# Reading mutations in a nanobody designed against uroporphyrin-III C-methyltransferase

The target was a protein annotated as uroporphyrin-III C-methyltransferase, and the chain used may represent one domain of it.

Target sequence: MPNIELKRIYEEPQKTDGFRILVDKLWPRGIKKEDAAIDLWLKEIAPSDALRKWFDHDAQKWADFQKRYANELEEKNDLLDKIKEKAKEQKVTLLFASKETEHNNAVALLNILHHRTQ

Starting nanobody sequence: QWQLVESGGGLVQAGGSLRLSCTASGFTFRSYQMGWYRQTAGNEREWVAWISIRGNTLYADSVKGRFTISRDNAKNTVYLQMNSLKPEDTAVYYCAASDFATATLLNPDYWGQGTPVTVSS

Computed backbone of the complex, before any changes:
């Protein structure tokens, strides 16, 4: 999926971000709705509350987290397809709030999108 | 006391065009994402088109290339231009509005009353 990128929601929005999708379950702390510059809050695609709390950004759980998250997404192909279809037309930027930029739900989602063909 | 009022529905021949309008009041329109949905008898409402507060759009596969959603924030109005209409587009069309903080694409905050569209062969 060459047209999908990641960005922390706290970084300044750019026109080159294209279609901006927030993929966290919780609204980012300290960001007003009018300042968020998002096109879609797709909170249904986020990891379950239980999975998010179990993971707690523990890098030693990263491989297992990705497997569990992929299992949760098995029943959400319509949401994954919406992202893939939009990415064919326009750059898509997946937004996340975490300060952990390497082991977070948005990275896992991008990896899952790369492993699934249409 | 929010309100969404759809208009522009009616009877049209297959291959024809219609333009639906939805005028909003009672909330800050420019801060809401807008969408069009449709419902046939005995079925759940299905999402048709969506426009963000930034003007970016999404479409259901069944209407992509034929329908265009747009918004005019000065008039508090969202539009659905429907071209190359097919009998399967026959439905009641609903305008809907969503707040980022409380609603999603599939579960809008506010719904209009609907405007019927019939496409005859």
């Amino acid at each position: 999926m060459p047209n999908i990128e990641l960005k922390r929601i706290y970084e300044e929005p750019q026109k080159t971000d294209g279609f901006r999708i927030l993929v966290d379950k919780l609204w980012p702390r300290g960001i007003k709705k009018e300042d968020a510059a998002i096109d879609l809050w797709l909170k249904e695609i986020a990891p379950s509350d239980a999975l998010r709390k179990w993971f707690d950004h523990d890098a030693q759980k990263w491989a297992d987290f990705q497997k569990r998250y992929a299992n949760e997404l098995e029943e959400k192909n319509d949401l994954l397809d919406k992202i893939k279809e939009k990415a064919k037309e326009q750059k898509v930027t997946l937004l996340f709030a975490s300060k952990e930029t390497e082991h977070n739900n948005a990275v896992a989602l991008l990896n899952i999108l790369h492993h699934r063909t249409q | 006391q929010w309100q969404l009022v759809e208009s522009g529905g009616g009877l049209v021949q297959a291959g024809g065009s219609l333009r639906l309008s939805c005028t909003a009041s009672g909330f800050t329109f420019r801060s809401y994402q807008m969408g069009w949905y449709r419902q046939t008898a005995g079925n759940e409402r299905e999402w048709v088109a969506w426009i963000s507060i930034r003007g970016n759009t999404l479409y259901a596969d069944s209407v992509k290339g034929r329908f265009t959603i747009s918004r005019d924030n000065a008039k508090n109005t969202v539009y659905l231009q429907m071209n190359s209409l097919k009998p399967e587009d026959t439905a009641v069309y609903y305008c809907a509005a969503s707040d980022f903080a409380t609603a999603t694409l599939l579960n809008p905050d506010y719904w209009g009353q609907g405007t019927p569209v019939t496409v005859s062969s």

The site centred on the target loop from Ala37 to Trp41, where acidic Asp39 lay among hydrophobic residues. Around it were Phe19 and Arg20 on a strand, Trp27 on another loop, and charged helical residues including Lys33, Glu44, Lys82 and Lys86. Numbering is sequential along each chain and follows no antibody scheme.

All structures and outcomes here came from computation, and no affinity was measured. Each trial started from the best design so far and was compared with it.

## 1. Asn56Phe

Asn56Phe, in the binder's CDR2, was predicted to weaken binding. Asparagine had rested against target Phe19 and Asp39 and formed a hydrogen bond with the latter. The variant could not be placed reliably on the target, so its contacts offered no explanation, although a rigid aromatic ring may have been too bulky here. The starting design was retained.

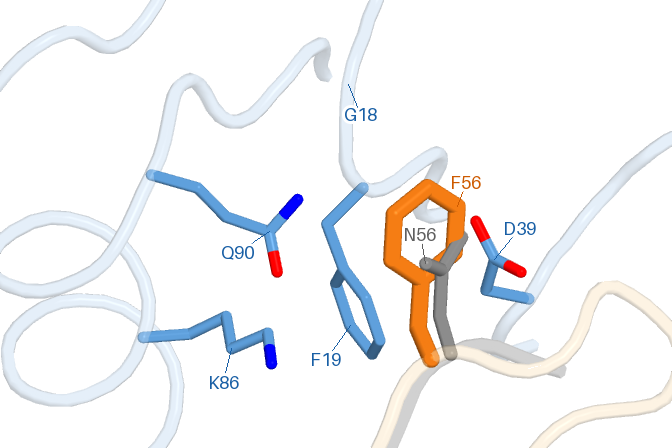
Asn56Phe, with the old side chain in gray, the new one in orange, and target residues including Phe19 and Asp39 in blue. Here and below, any dashes link polar atoms that lie close in one sampled model; some don't hold up in repeat predictions, and the text doesn't count them.

## 2. Thr104Ser

Thr104Ser in CDR3 left predicted binding about the same and was not kept. Serine preserved the hydrogen bond to target Glu44 but gave up threonine's packing against Lys43 and Glu44. Binder Asp99 also lost its packing against target Lys33. Threonine's extra methyl group therefore seemed to contribute little.

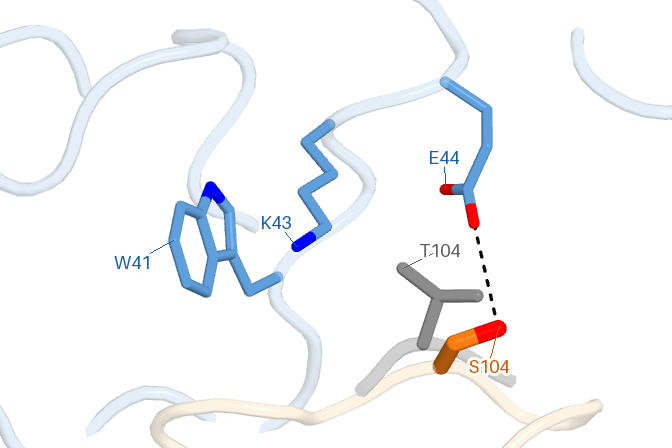
Thr104Ser beside target Trp41, Lys43 and Glu44.

## 3. Ala101Ser and Ala103Gly

With Ala101Ser and Ala103Gly together in CDR3, the nanobody was predicted to bind more tightly, and it became the best design so far. Ala101 had grazed target Lys33 and Trp41, while serine grazed Trp27 and Trp41. Ala103 had no consistent partner, and glycine only brushed target Trp41. Further along, binder Leu106 gained contact with target Glu44.

Such light contacts hardly explained the gain. Glycine permits backbone angles that alanine disfavors, so the loop may have settled differently, but neither mutation could be credited alone.

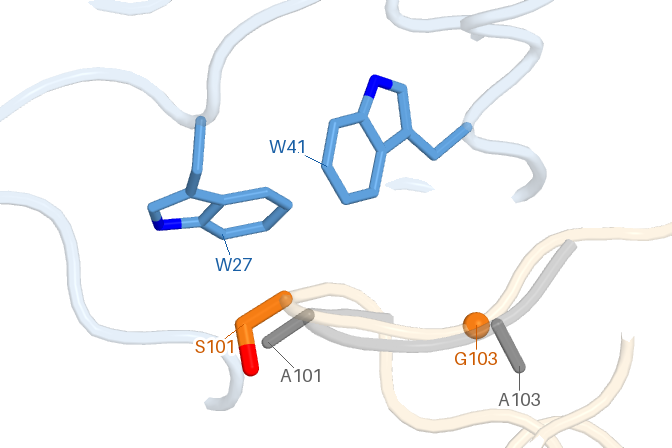
Ala101Ser and Ala103Gly with target Trp27 and Trp41.

## 4. Trp50Tyr

Trp50Tyr in CDR2 was expected to enhance affinity and was carried forward. Tryptophan had leaned on target Leu40. Tyrosine maintained that contact, lay against Asp39 as well, and formed a hydrogen bond with the Asp39 backbone. A smaller aromatic side chain plausibly fitted this part of the target loop better.

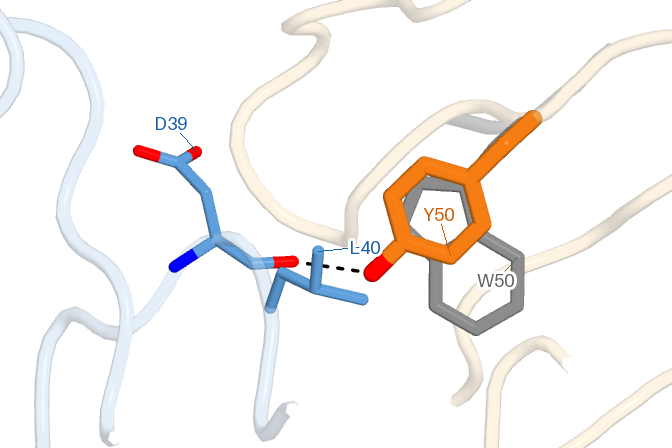
Trp50Tyr next to target Asp39 and Leu40.

## 5. Phe100Ile

Predicted binding was stronger after Phe100Ile in CDR3, and the mutation was kept. Phenylalanine had nestled among target Trp27, Lys33, Ile38, Leu40 and Trp41. Isoleucine engaged the same group except Ile38, while neighbouring binder Ser101 gained contact with target Lys33.

This patch was largely hydrophobic, counting the hydrocarbon stem of the lysine. Both binder side chains suited that chemistry, so the advantage may have come from isoleucine's compact, branched shape.

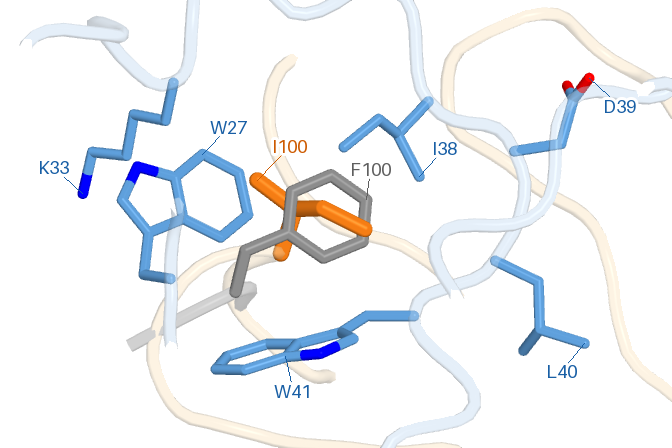
Phe100Ile among target Trp27, Lys33, Ile38, Leu40 and Trp41.

## 6. Tyr50Trp

Tyr50Trp restored the original CDR2 residue and was expected to reduce affinity, so tyrosine stayed. Tryptophan retained contact with target Leu40 but lost tyrosine's packing against Asp39. Binder Leu105 also came to rest on target Leu40.

This time tryptophan, like tyrosine, formed a hydrogen bond with the target's Asp39 backbone. That made ring size and fit a likelier reason for the preference than the bond itself.

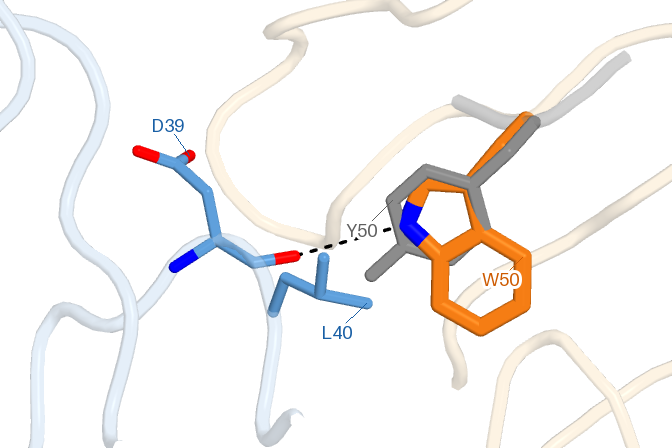
Tyr50Trp alongside target Asp39 and Leu40.

## 7. Tyr50Phe and Ser101Arg

Combining Tyr50Phe in CDR2 with Ser101Arg in CDR3 gave stronger predicted binding, and both entered the best design so far. Lacking a hydroxyl, Phe50 stayed against target Leu40 but lost the backbone hydrogen bond and the packing at Asp39. Arg101 reached target Trp27 in addition to Lys33, which serine had already contacted.

Arginine's long chain and flat, charged end can lie favorably against an aromatic ring, which may have helped here. Because the mutations came together, either could have been beneficial while the other was merely tolerated.

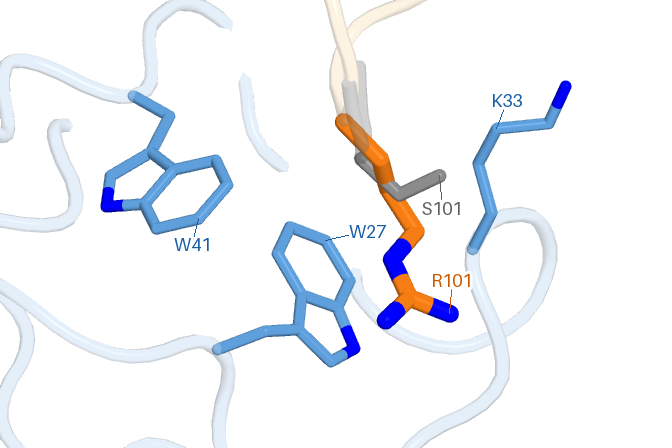
Ser101Arg with target Trp27, Lys33 and Trp41.

## 8. Arg54Asp and Arg101Lys

The variant carrying Arg54Asp in CDR2 and Arg101Lys in CDR3 was predicted to bind more weakly and was set aside. Although close to positively charged target Arg20, binder Arg54 had lain against Ala37 and Asp39 and formed a salt bridge with Asp39. Aspartate replaced those interactions with a close approach of negative charges. Lys101 preserved the contacts with target Trp27 and Lys33.

Elsewhere, binder Gln33 gained a hydrogen bond to the target's Asp39 backbone, binder Lys64 met target Glu89, and binder Leu58 lost touch with target Phe19. Repulsion at position 54 was the most plausible cause, though the pairing left this unproven.

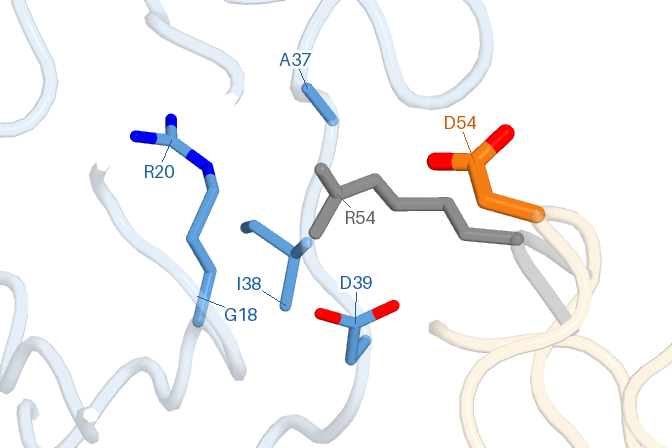
Arg54Asp near target Arg20, Ala37 and Asp39.

## 9. Thr104Lys

Thr104Lys in CDR3 lowered the expected affinity, and threonine was retained. Lysine still lay against target Glu44, but the hydrogen bond disappeared and no salt bridge replaced it. Binder Leu105 gained contact with target Leu40. These changes did not establish the cause, but they illustrated that opposite charges placed side by side need not pair productively.

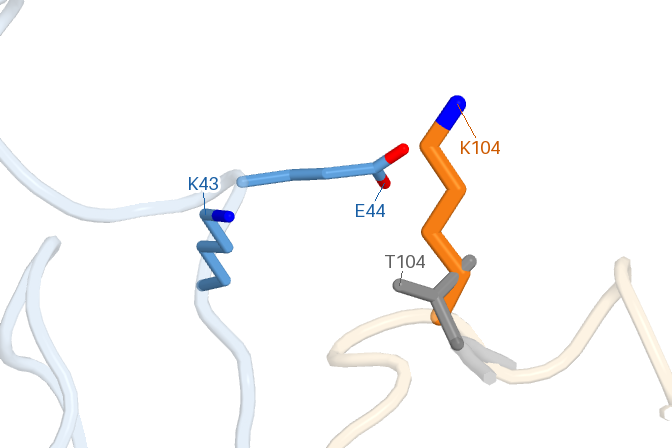
Thr104Lys beside target Lys43 and Glu44.

## 10. Ile100Pro

Predicted binding was far weaker with Ile100Pro in CDR3, which was discarded. In the best design so far, isoleucine contacted target Trp27, Lys33, Ile38, Leu40 and Trp41. Proline reached only Lys33. Its side chain curls back onto the backbone and restricts it, so it probably left the hydrophobic patch unfilled and may also have distorted CDR3.

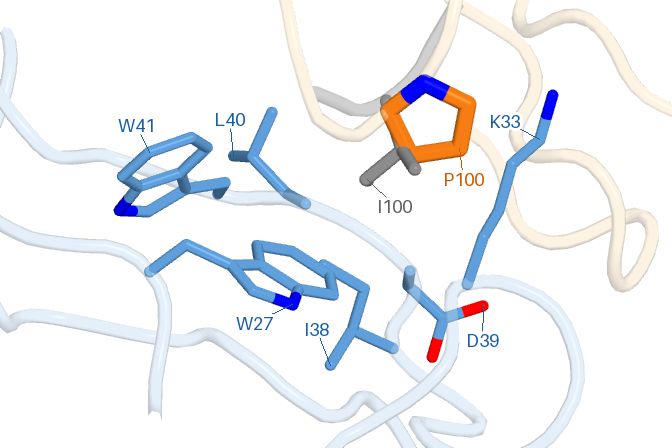
Ile100Pro with target Trp27, Lys33, Ile38, Leu40 and Trp41.

## 11. Arg54His and Thr104Arg

Arg54His in CDR2 and Thr104Arg in CDR3 together made little difference to predicted binding, and neither was adopted. Histidine gave up the salt bridge to target Asp39 and the packing around it, but avoided the like charge of Arg20 and formed a hydrogen bond with the Ala36 backbone. Arg104 touched target Glu44 without threonine's hydrogen bond and approached positively charged Lys43. Binder Phe50 gained contact with target Phe19.

Gains and losses may have cancelled. In this combination at least, neither the salt bridge nor the threonine hydrogen bond appeared indispensable.

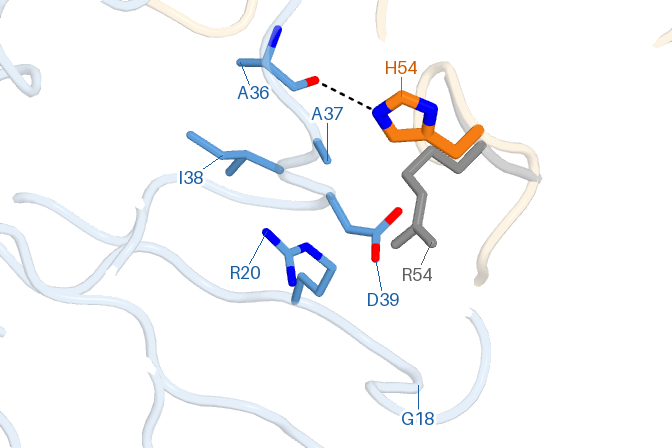
Arg54His near target Arg20, Ala36, Ala37 and Asp39.

## 12. Arg54Asn

With Arg54Asn alone, the nanobody was predicted to bind more weakly, so arginine remained in CDR2. Asparagine formed a hydrogen bond with target Asp39 but lost the salt bridge and the packing against Ala37 and Asp39. That bond, even with relief from the charge of target Arg20, apparently did not make up for arginine's reach and attraction to Asp39.

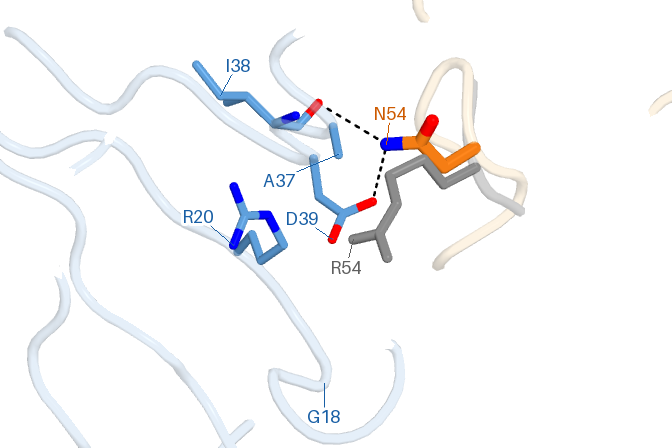
Arg54Asn with target Arg20, Ala37 and Asp39.

## 13. Asn56Leu

Expected affinity was essentially unchanged by Asn56Leu in CDR2, and the mutation was not kept. Leucine preserved the packing against target Phe19 and Asp39 without asparagine's hydrogen bond, while binder Arg54 lost its packing against target Asp39. Hydrophobic contact may have offset the missing bond. Taken with trial 1, this suggested that size and shape mattered more than polarity at position 56.

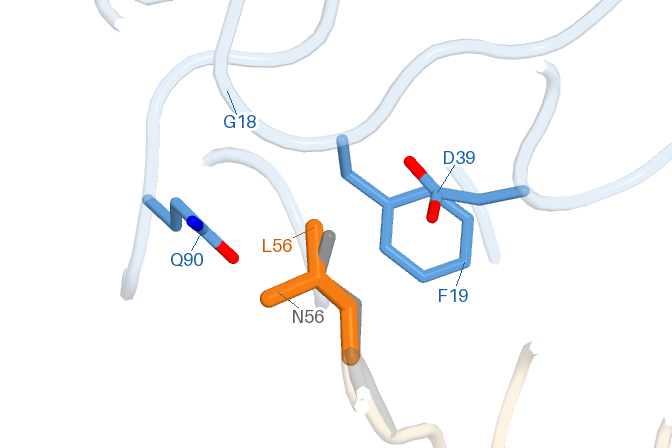
Asn56Leu beside target Phe19, Asp39 and Gln90.

## 14. Ile53Asn

Ile53Asn, also in CDR2, was predicted to be roughly neutral, leaving the best design so far in place. Both side chains only skimmed target Ile38, and binder Gln33 gained a hydrogen bond to the target's Asp39 backbone. Tolerance of a switch from hydrophobic to polar was consistent with a position at the edge of the interface.

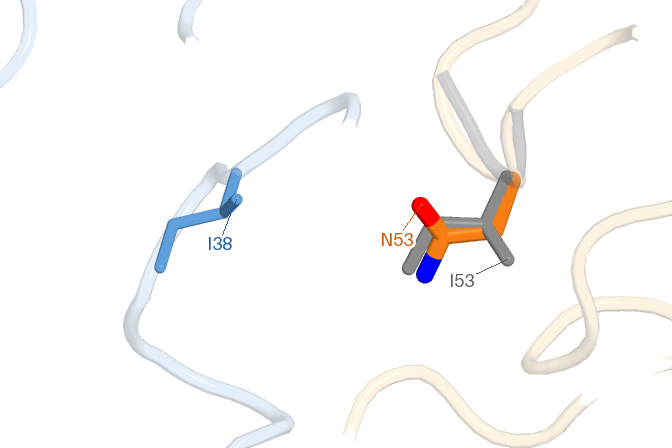
Ile53Asn next to target Ile38.

## 15. Thr57Tyr and Leu106His

Thr57Tyr in CDR2 and Leu106His in CDR3 left modelled affinity much as it was and were not carried forward. Position 57 kept its hydrogen bond to target Lys86, which it made through its own backbone and so could retain with a different side chain. Position 106 exchanged a glancing contact with target Glu44 for equally faint ones with Asp78 and Lys82.

Binder Asn56 gained a hydrogen bond to target Gln90, while binder Ile100 lost contact with target Lys33 and binder Thr104 lost its bond to target Glu44. These shifts may have balanced out.

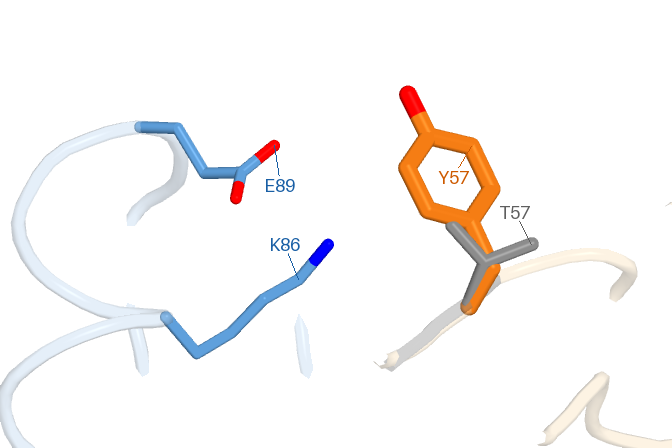
Thr57Tyr with target Lys86 and Glu89.

## 16. Gln33Met and Leu58Tyr

Gln33Met in CDR1 and Leu58Tyr in CDR2 were together expected to reduce affinity sharply, and both were dropped. Binder position 33 made only light contact with target Asp39 and Leu40, before and after. Leu58 had bridged target Phe19 and Lys86. Tyrosine kept Lys86 but left Phe19, lying against target Lys82 and forming a hydrogen bond with its backbone.

The larger ring may have fitted poorly between strand and helix. However, the contacts did not account for so large a drop, and neither mutation was tried alone.

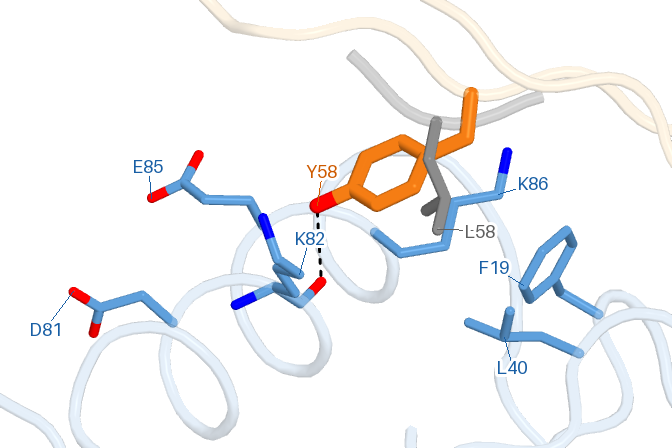
Leu58Tyr among target Phe19, Leu40, Lys82 and Lys86.

## The best design and what the predictions favor

The design from trial 7 was the best overall and was predicted to bind far more tightly than the start, with a confidently modelled interface. Its net mutations were Trp50Phe, Phe100Ile, Ala101Arg and Ala103Gly.

Final nanobody sequence: QWQLVESGGGLVQAGGSLRLSCTASGFTFRSYQMGWYRQTAGNEREWVAFISIRGNTLYADSVKGRFTISRDNAKNTVYLQMNSLKPEDTAVYYCAASDIRTGTLLNPDYWGQGTPVTVSS

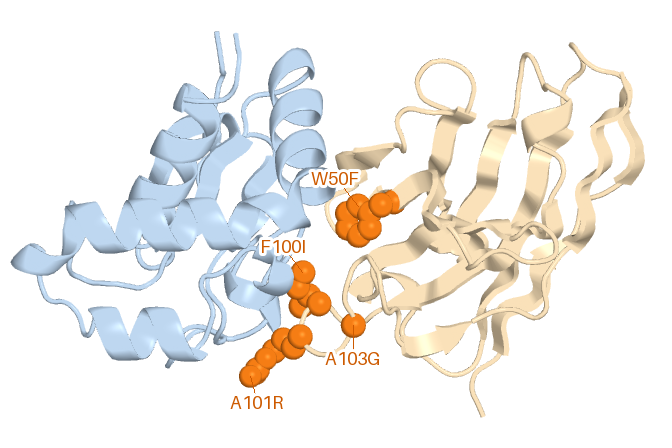
The whole final complex, with the target in pale blue, the binder in pale orange and the side chains that differ from the start as orange spheres.

In CDR3, the predictions favor a compact hydrophobic residue such as isoleucine at position 100, filling the patch around target Trp27, Leu40 and Trp41. Binder Arg101 and Gly103 fit this arrangement, although each arrived with another mutation. A small hydroxyl-bearing side chain at position 104 suits target Glu44.

In CDR2, they favor a single aromatic ring at position 50 against target Leu40, arginine at 54 reaching target Asp39, and a medium-sized residue at 56. Leucine remains the supported choice at 58, between target Phe19 and Lys86, while binder positions 53, 57 and 106 appear more permissive. Binder Ser52 on target Asp39, binder Asp99 on target Lys33, and binder Trp47 and Leu105 on target Lys82 also form part of the modelled interface, but were never varied.

The predictions argue most clearly against proline at binder position 100, and also against tryptophan at 50, asparagine at 54, phenylalanine at 56 and lysine at 104. Among paired mutations, they strongly disfavor Met33 with Tyr58 and caution against an acidic residue at 54, where it would face the target's Asp39.